The binder covered a long helical surface of a MerR family transcriptional regulator from Bacillaceae, where leucines and isoleucines were interspersed with glutamines and charged residues. It was a 63-residue minibinder with two helices. Every structure and binding outcome described here was computed, and none came from an experiment.

Target sequence: MHEKNKDEVVYTLKDTVKLTGLSVDLIRLYEKEFNLQIQRTEGGHRRYNKQNIDLLTEIKKRIQEQNWSYKMINQWLQGEIVPETVEVQSNLEKKVQSLEEKVQELLNRSEKDEQFQLALIQRLDEQGSLIKKLTEKLDHQDKYIENNLEKRDEKLTSAIREISDTKKLIAAAQENLDSKPKGFWSKIFGG

Starting binder sequence: MSPAERRIQRAKRRYLRELRRLQREGERTAEAVQEAGSGPEADRLIERLIRLMERAARLMARV

The predicted pose of the binder on its target:
Amino acid sequence: MHEKNKDEVVYTLKDTVKLTGLSVDLIRLYEKEFNLQIQRTEGGHRRYNKQNIDLLTEIKKRIQEQNWSYKMINQWLQGEIVPETVEVQSNLEKKVQSLEEKVQELLNRSEKDEQFQLALIQRLDEQGSLIKKLTEKLDHQDKYIENNLEKRDEKLTSAIREISDTKKLIAAAQENLDSKPKGFWSKIFGG
Amino acid sequence: MSPAERRIQRAKRRYLRELRRLQREGERTAEAVQEAGSGPEADRLIERLIRLMERAARLMARV
Repeated sequence: MHEKNKDEVVYTLKDTVKLTGLSVDLIRLYEKEFNLQIQRTEGGHRRYNKQNIDLLTEIKKRIQEQNWSYKMINQWLQGEIVPETVEVQSNLEKKVQSLEEKVQELLNRSEKDEQFQLALIQRLDEQGSLIKKLTEKLDHQDKYIENNLEKRDEKLTSAIREISDTKKLIAAAQENLDSKPKGFWSKIFGG
Repeated sequence: MSPAERRIQRAKRRYLRELRRLQREGERTAEAVQEAGSGPEADRLIERLIRLMERAARLMARV
């Protein structure tokens, strides 16, 4: 229906700042958060009617003077609450916030336990890799010794060199194992 | 192969078998940790995993 004369007086954004006492940023935020129906020109410029001004002023009063949350404003706009229940809603909001904080604390603790478990499993995988490398080195030494008795001096010289190399790998592996922060292990045993 | 070399070979095989056994037990224990998630059962399994890893590390250090 093409209704006439409903919104004959219109205001610019600048005018609306003066009339409501809200900043440009707050007017835009309230428009977005509360899905306000603001007319626009063909150039995209906002045009506010009297109903828009009155609504922004009431939202401002409830948020700034009466400490309503954005959720409570939306409920009010949907007809779900009335101003007289604000004090009761505020106490309930405080209790919900306290519960949410406790839940977040429990989730953070669970996340730290998971991070610790994953780090421990990663260390287990690293140790498995070192065991594999050690196995390969020792099997290589065995094959040298088994294959040719007439070259015993050459095999002994090569085995000594390989043992020296293996000791270097083991020493490097032990240094890596010892490099973890003590707090890591203390958390495990601290229980 | 000389008797001395045979003794060295048996010692190496026993050593490697024990290392692999500890690693496999650690891997099974890690799976149980992940299935338990958190709580007293997970904590007990984590302590076991750490002991297994420490035993393997000490055994590797003896070489």

At the start, the binder's first helix ran along the target from D142 to Q117, and its second lay against target residues including F116, L120, L124 and Q127. Each mutant was made from, and compared with, the best design up to that point, called the template. Edited positions always refer to the binder.

## Mutant 1: position 23

With Q to I at position 23, predicted binding to the target got worse. The glutamine had hydrogen-bonded to the backbone of target L124 and rested against G128 and I131. The mutant could not be placed reliably. Isoleucine has no polar side-chain group and branches close to the backbone, either of which may have suited this spot poorly. The template was unchanged.

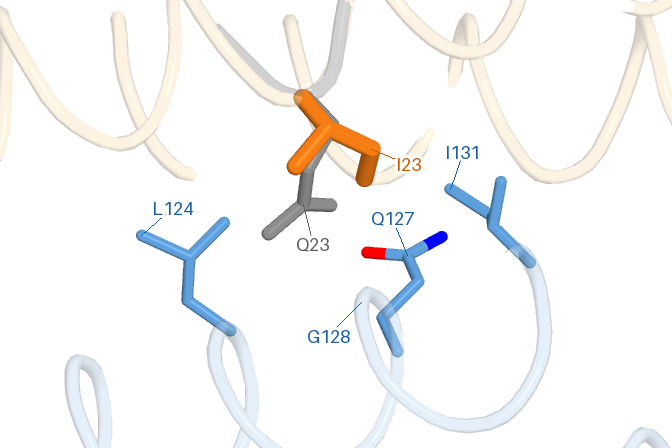
Q to I at position 23, overlaid on the template's pose, with the old side chain in gray, the new one in orange and target L124, Q127, G128 and I131 in blue. Each close-up shows one of several predicted models, with close polar atoms joined by dashes; some don't hold up in repeat predictions, and the text doesn't count them.

## Mutant 2: position 12

Incorporating K to E at position 12 reduced predicted affinity. The lysine, on the first helix, had formed a salt bridge with target D142. No dependable pose emerged for the mutant, but reversing the charge plausibly turned attraction into repulsion. The edit was dropped.

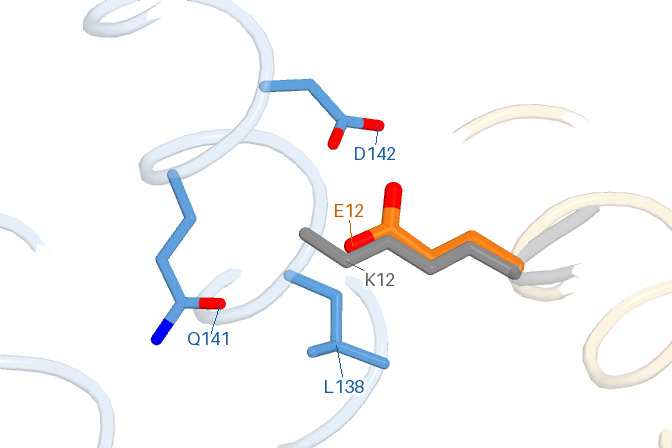
K to E at position 12, overlaid on the template's pose beside target L138, Q141 and D142.

## Mutant 3: position 15

The mutant with Y to I at position 15 was expected to bind more strongly than the template. The tyrosine had touched target L134, whereas the isoleucine made no lasting contact. The binder shifted, however, and its M60 reached L134 from the second helix. Removing the bulky ring may have permitted a better overall seating. This mutant became the template.

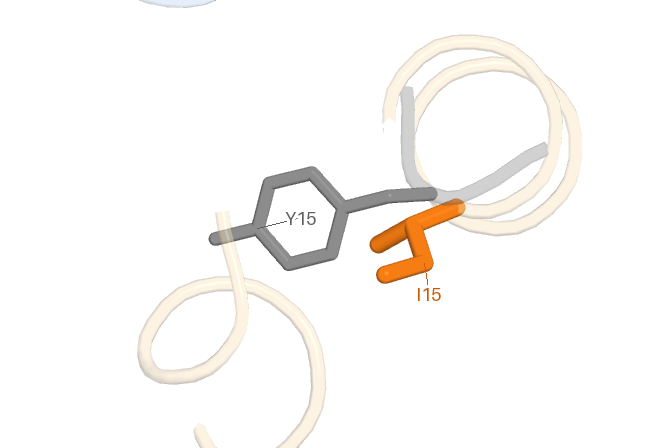
Y to I at position 15 in the new pose, with no target residue near enough to draw.

## Mutant 4: position 56

With A to P at position 56, modelled binding got much worse. The alanine had only grazed target Q127, yet the mutant had no trustworthy placement. Proline lacks the amide hydrogen needed for helical hydrogen bonding, so it probably distorted the second helix. Alanine was retained.

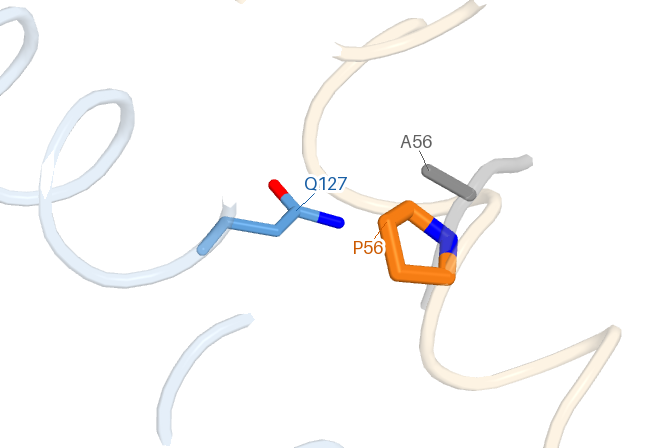
A to P at position 56, overlaid on the template's pose beside target Q127.

## Mutant 5: position 53

Incorporating M to H at position 53 sharply reduced predicted affinity. The methionine had nestled among target L120, R123 and L124, while its backbone hydrogen-bonded to Q127. The mutant's pose was uncertain. A rigid, polar ring was probably a poor substitute for a flexible, nonpolar chain in this largely hydrophobic patch, and the edit was discarded.

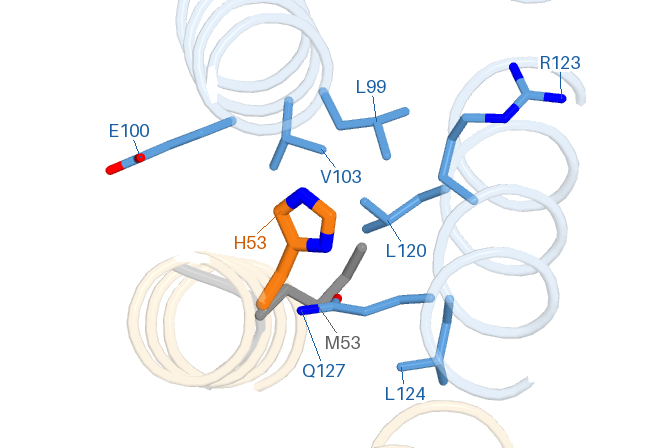
M to H at position 53, overlaid on the template's pose among target residues including L120, R123, L124 and Q127.

## Mutant 6: position 13

The mutant with R to N at position 13 was expected to bind more weakly than the template. The arginine had lain against target L138, but the asparagine held no consistent contact and the binder moved. The shorter side chain may have lacked the reach, and it also removed a positive charge near an acidic stretch of the target. Arginine stayed.

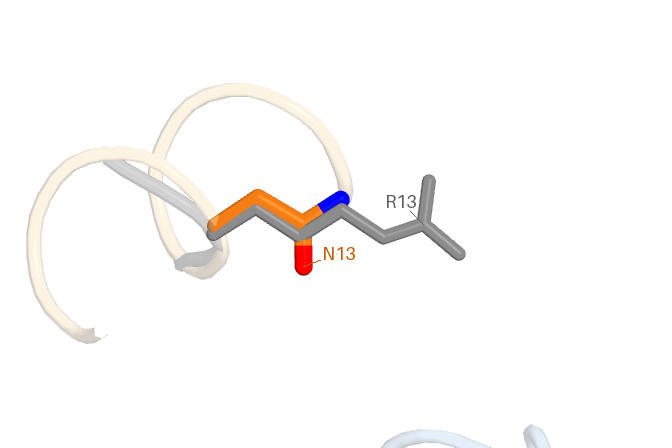
R to N at position 13 in the new pose, with no target residue close enough to show.

## Mutant 7: positions 23 and 50

With Q to H at position 23 and I to L at position 50 together, predicted binding got better. The histidine still met target L124, G128 and I131, although the hydrogen bond to the L124 backbone was gone. Loss of that bond alone was therefore unlikely to explain the earlier isoleucine result.

At position 50, the leucine touched target L120 more lightly than the isoleucine had. As the pose adjusted, binder M1 gained target I145 and binder I46 left target Q117. Neither edit could be credited separately, and both entered the template.

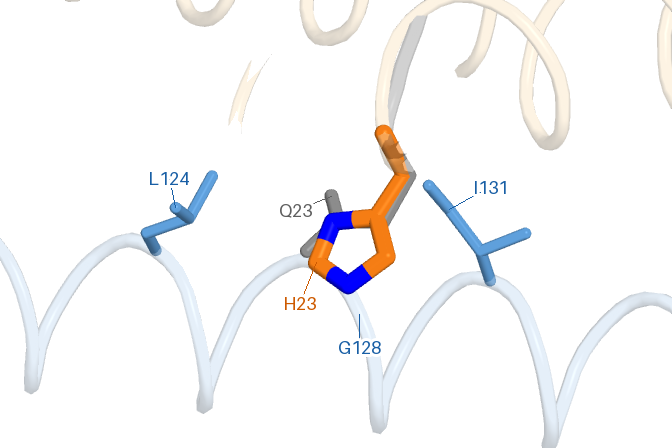
Q to H at position 23 in the new pose, with target L124, G128 and I131.

## Mutant 8: position 61

Incorporating A to R at position 61 did not appreciably alter predicted affinity. The alanine had brushed target I163, and the arginine instead formed a salt bridge with target E100. In the shifted pose, binder I46 and L50 settled against target L120, while binder M1 lost target I145. These changes may have offset one another, and the template stood.

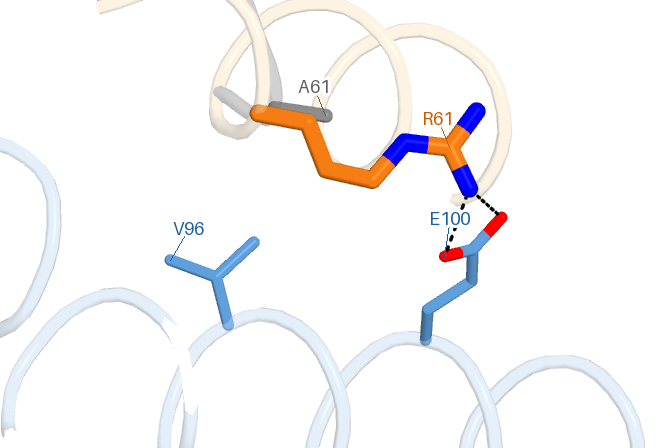
A to R at position 61 in the new pose, with target V96 and E100.

## Mutant 9: position 57

The mutant with A to F at position 57 was predicted to bind more weakly than the template. The alanine had made marginal contact with target Q127, whereas the phenylalanine reached target I163 and T166 in an altered pose. Despite the added contacts, the large ring may have pushed the second helix from a better position. The edit was not kept.

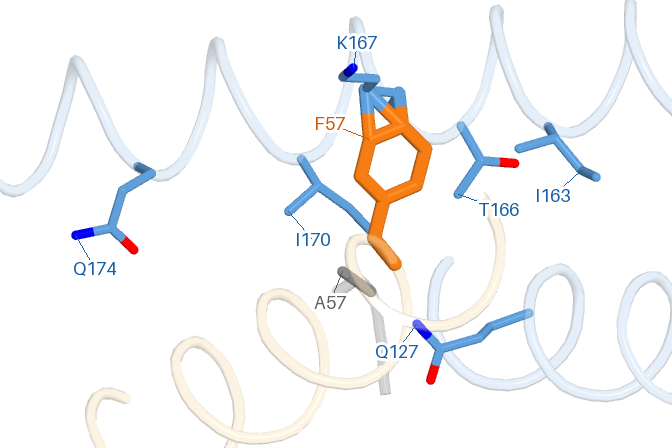
A to F at position 57, with target residues including Q127, I163 and T166.

## Mutant 10: position 8

With I to R at position 8, computed binding stayed about where it was. Neither side chain engaged the target steadily, which probably explained the tolerance. The binder shifted and its L50 closed on target L120, without evident benefit. The template was retained.

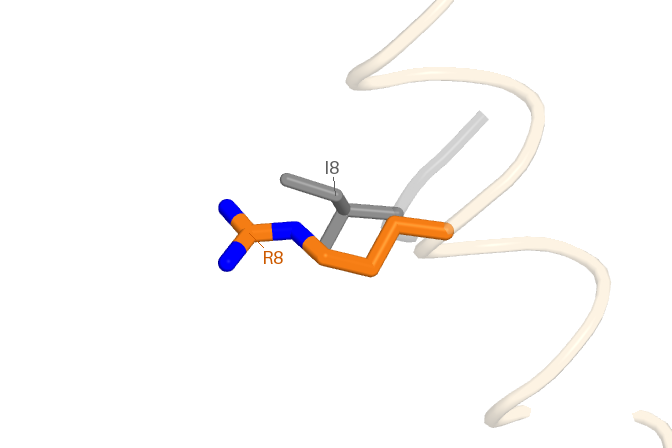
I to R at position 8, with no target residue within drawing range.

## Mutant 11: positions 19 and 50

Incorporating L to F at position 19 and L to A at position 50 greatly reduced predicted affinity. Binder L19 had sat against target I131, and binder L50 had skimmed target L120. No reliable complex was obtained. Crowding by the ring, loss of nonpolar surface at position 50, or both could have been responsible. Both edits were dropped.

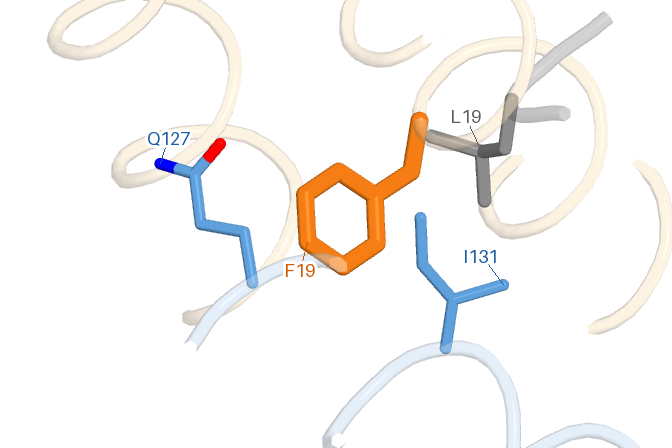
L to F at position 19, with target Q127 and I131.

## Mutant 12: position 60

The mutant with M to L at position 60 was expected to bind on par with the template. The methionine had spanned target Q127, L130, I131 and L134, while the leucine, in a shifted pose, kept only L130. The contacts did not explain why this loss was tolerated. Methionine remained.

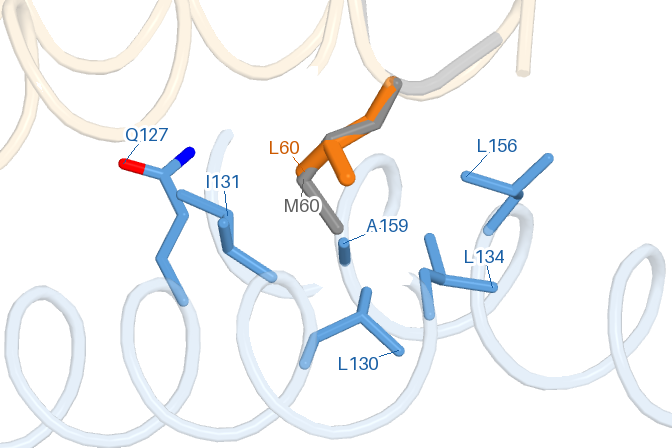
M to L at position 60 in the new pose, with target residues including Q127, L130, I131 and L134.

## Mutant 13: position 54

With E to L at position 54, predicted binding improved. The glutamate had no persistent partner, but the leucine met target V103, plausibly extending the nonpolar face of the second helix.

The binder also repositioned. Its H23 gained a hydrogen bond to target Q127, and its I46 reached target K112 and L120. Binder V33 and Q34 left target Q117 and I121, respectively, and the binder's M53 backbone lost its bond to Q127. This mutant became the template.

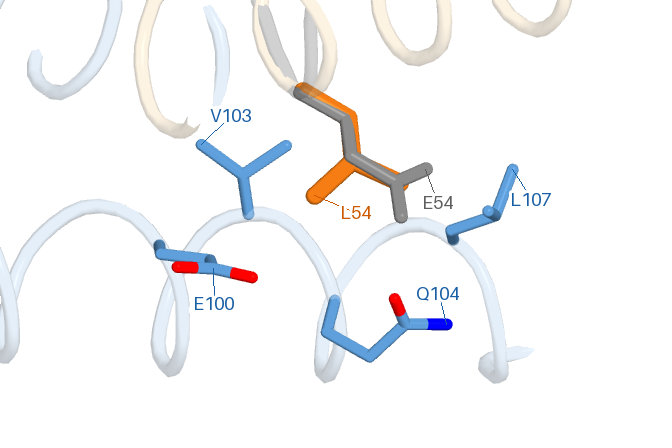
E to L at position 54 in the new pose, with target E100, V103, Q104 and L107.

## Mutant 14: position 49

Incorporating L to V at position 49 left modelled affinity essentially unaltered. The leucine had contacted target L120 and L124, and the shorter valine reached only L120. A smaller hydrophobic residue apparently sufficed here, but the template kept leucine.

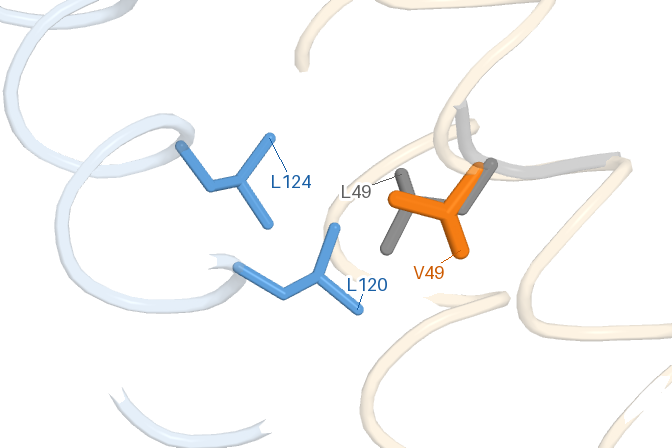
L to V at position 49, with target L120 and L124.

## Mutant 15: position 58

The mutant with R to Y at position 58 was expected to bind far more weakly than the template. The arginine had formed a salt bridge with target E100, which the neutral tyrosine scarcely reached. The binder moved, separating its Q9, H23 and I46 from their respective interactions with target D142, Q127 and L120.

Binder Q34 regained target I121, and the M53 backbone bond to target Q127 returned, but these did not compensate. The charge pair probably helped to hold the whole binder in register. Arginine was kept.

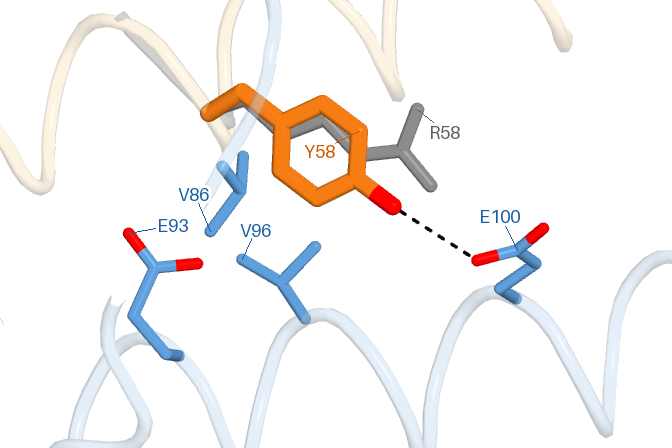
R to Y at position 58 in the new pose, with target V86, E93, V96 and E100.

## Mutant 16: position 9

With Q to K at position 9, predicted binding stayed roughly level. The glutamine had hydrogen-bonded to target D142, and the lysine formed a salt bridge there while also touching L138. The accompanying shift cost binder M1 its contact with target I145, and binder G37 its backbone hydrogen bond to target Q117. The exchange appeared even, and the edit was not adopted.

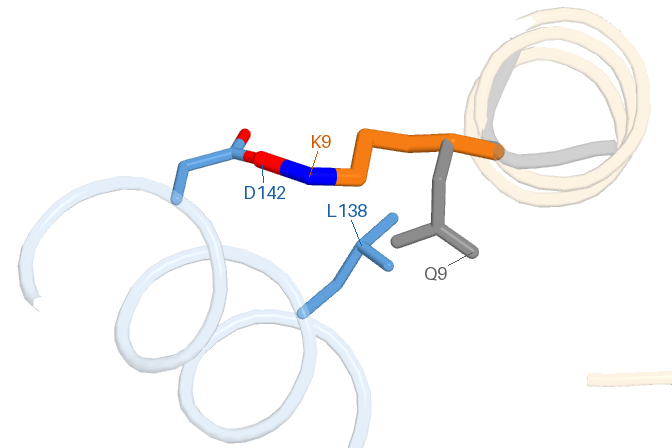
Q to K at position 9 in the new pose, with target L138 and D142.

## Mutant 17: position 61

Incorporating A to R at position 61 into the current template boosted predicted affinity. The alanine had lightly touched target V96, whereas the arginine formed a salt bridge with target E100. Binder G37 lost its backbone hydrogen bond to target Q117.

The same edit had made the same bridge in mutant 8 without benefit, but this time the binder held its pose. The two templates differed only at position 54, suggesting that L54 had already seated the helix where the arginine could help. The edit was kept.

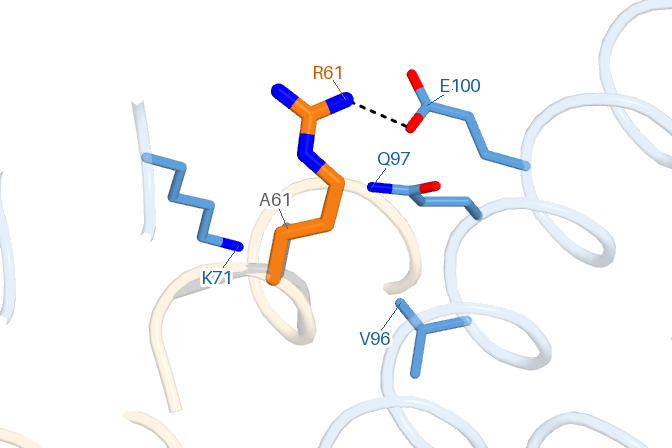
A to R at position 61, with target K71, V96, Q97 and E100.

## The resulting design

Mutant 17 was the best design overall, with a confidently modelled interface and far better predicted binding than the start. It carried Y to I at position 15, Q to H at position 23, I to L at position 50, E to L at position 54 and A to R at position 61.

Final binder sequence: MSPAERRIQRAKRRILRELRRLHREGERTAEAVQEAGSGPEADRLIERLLRLMLRAARLMRRV

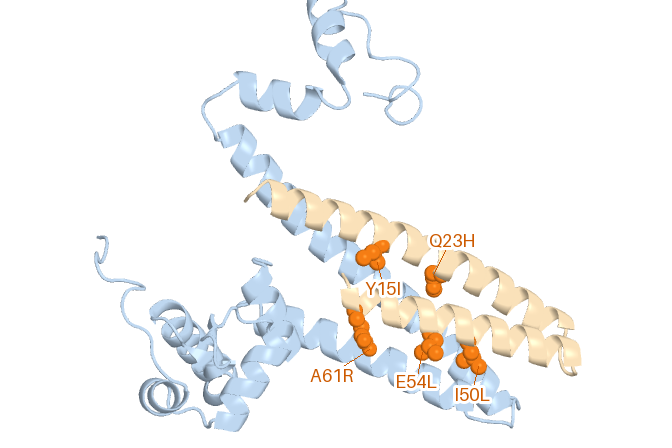
The whole final complex, with the target in pale blue, the binder in pale orange and side chains that differ from the start as orange spheres.

## What the predictions favored

The predictions favored a hydrophobic core flanked by positive charges facing the target's acidic residues. On the binder's second helix, I46, L49, L50, M53 and L54 covered a patch that included target V103, L106, L107, F116, L120 and L124, while binder M60 reached from target V96 to L134. Flexible, nonpolar methionine was strongly preferred to histidine at position 53, and leucine to glutamate at 54. Positions 49 and 60 tolerated conservative hydrophobic replacements. Target E100 was best met by arginine at position 58 and, once L54 was present, at 61.

On the first helix, binder L16 and L19 supplied nonpolar contact along target I131 to L138, and binder H23 offered a hydrogen-bonding ring beside target Q127. Isoleucine was preferred to tyrosine at position 15. Near target L138, D139 and D142, the predictions favored long, basic side chains at binder positions 12 and 13, with either glutamine or lysine at 9.

They disfavored proline within the second helix, an acid at position 12, asparagine at 13, isoleucine at 23, aromatic rings at 57 or 58, and phenylalanine at 19 combined with alanine at 50. An added contact did not guarantee better predicted binding, and its value appeared to depend on how the rest of the binder was seated.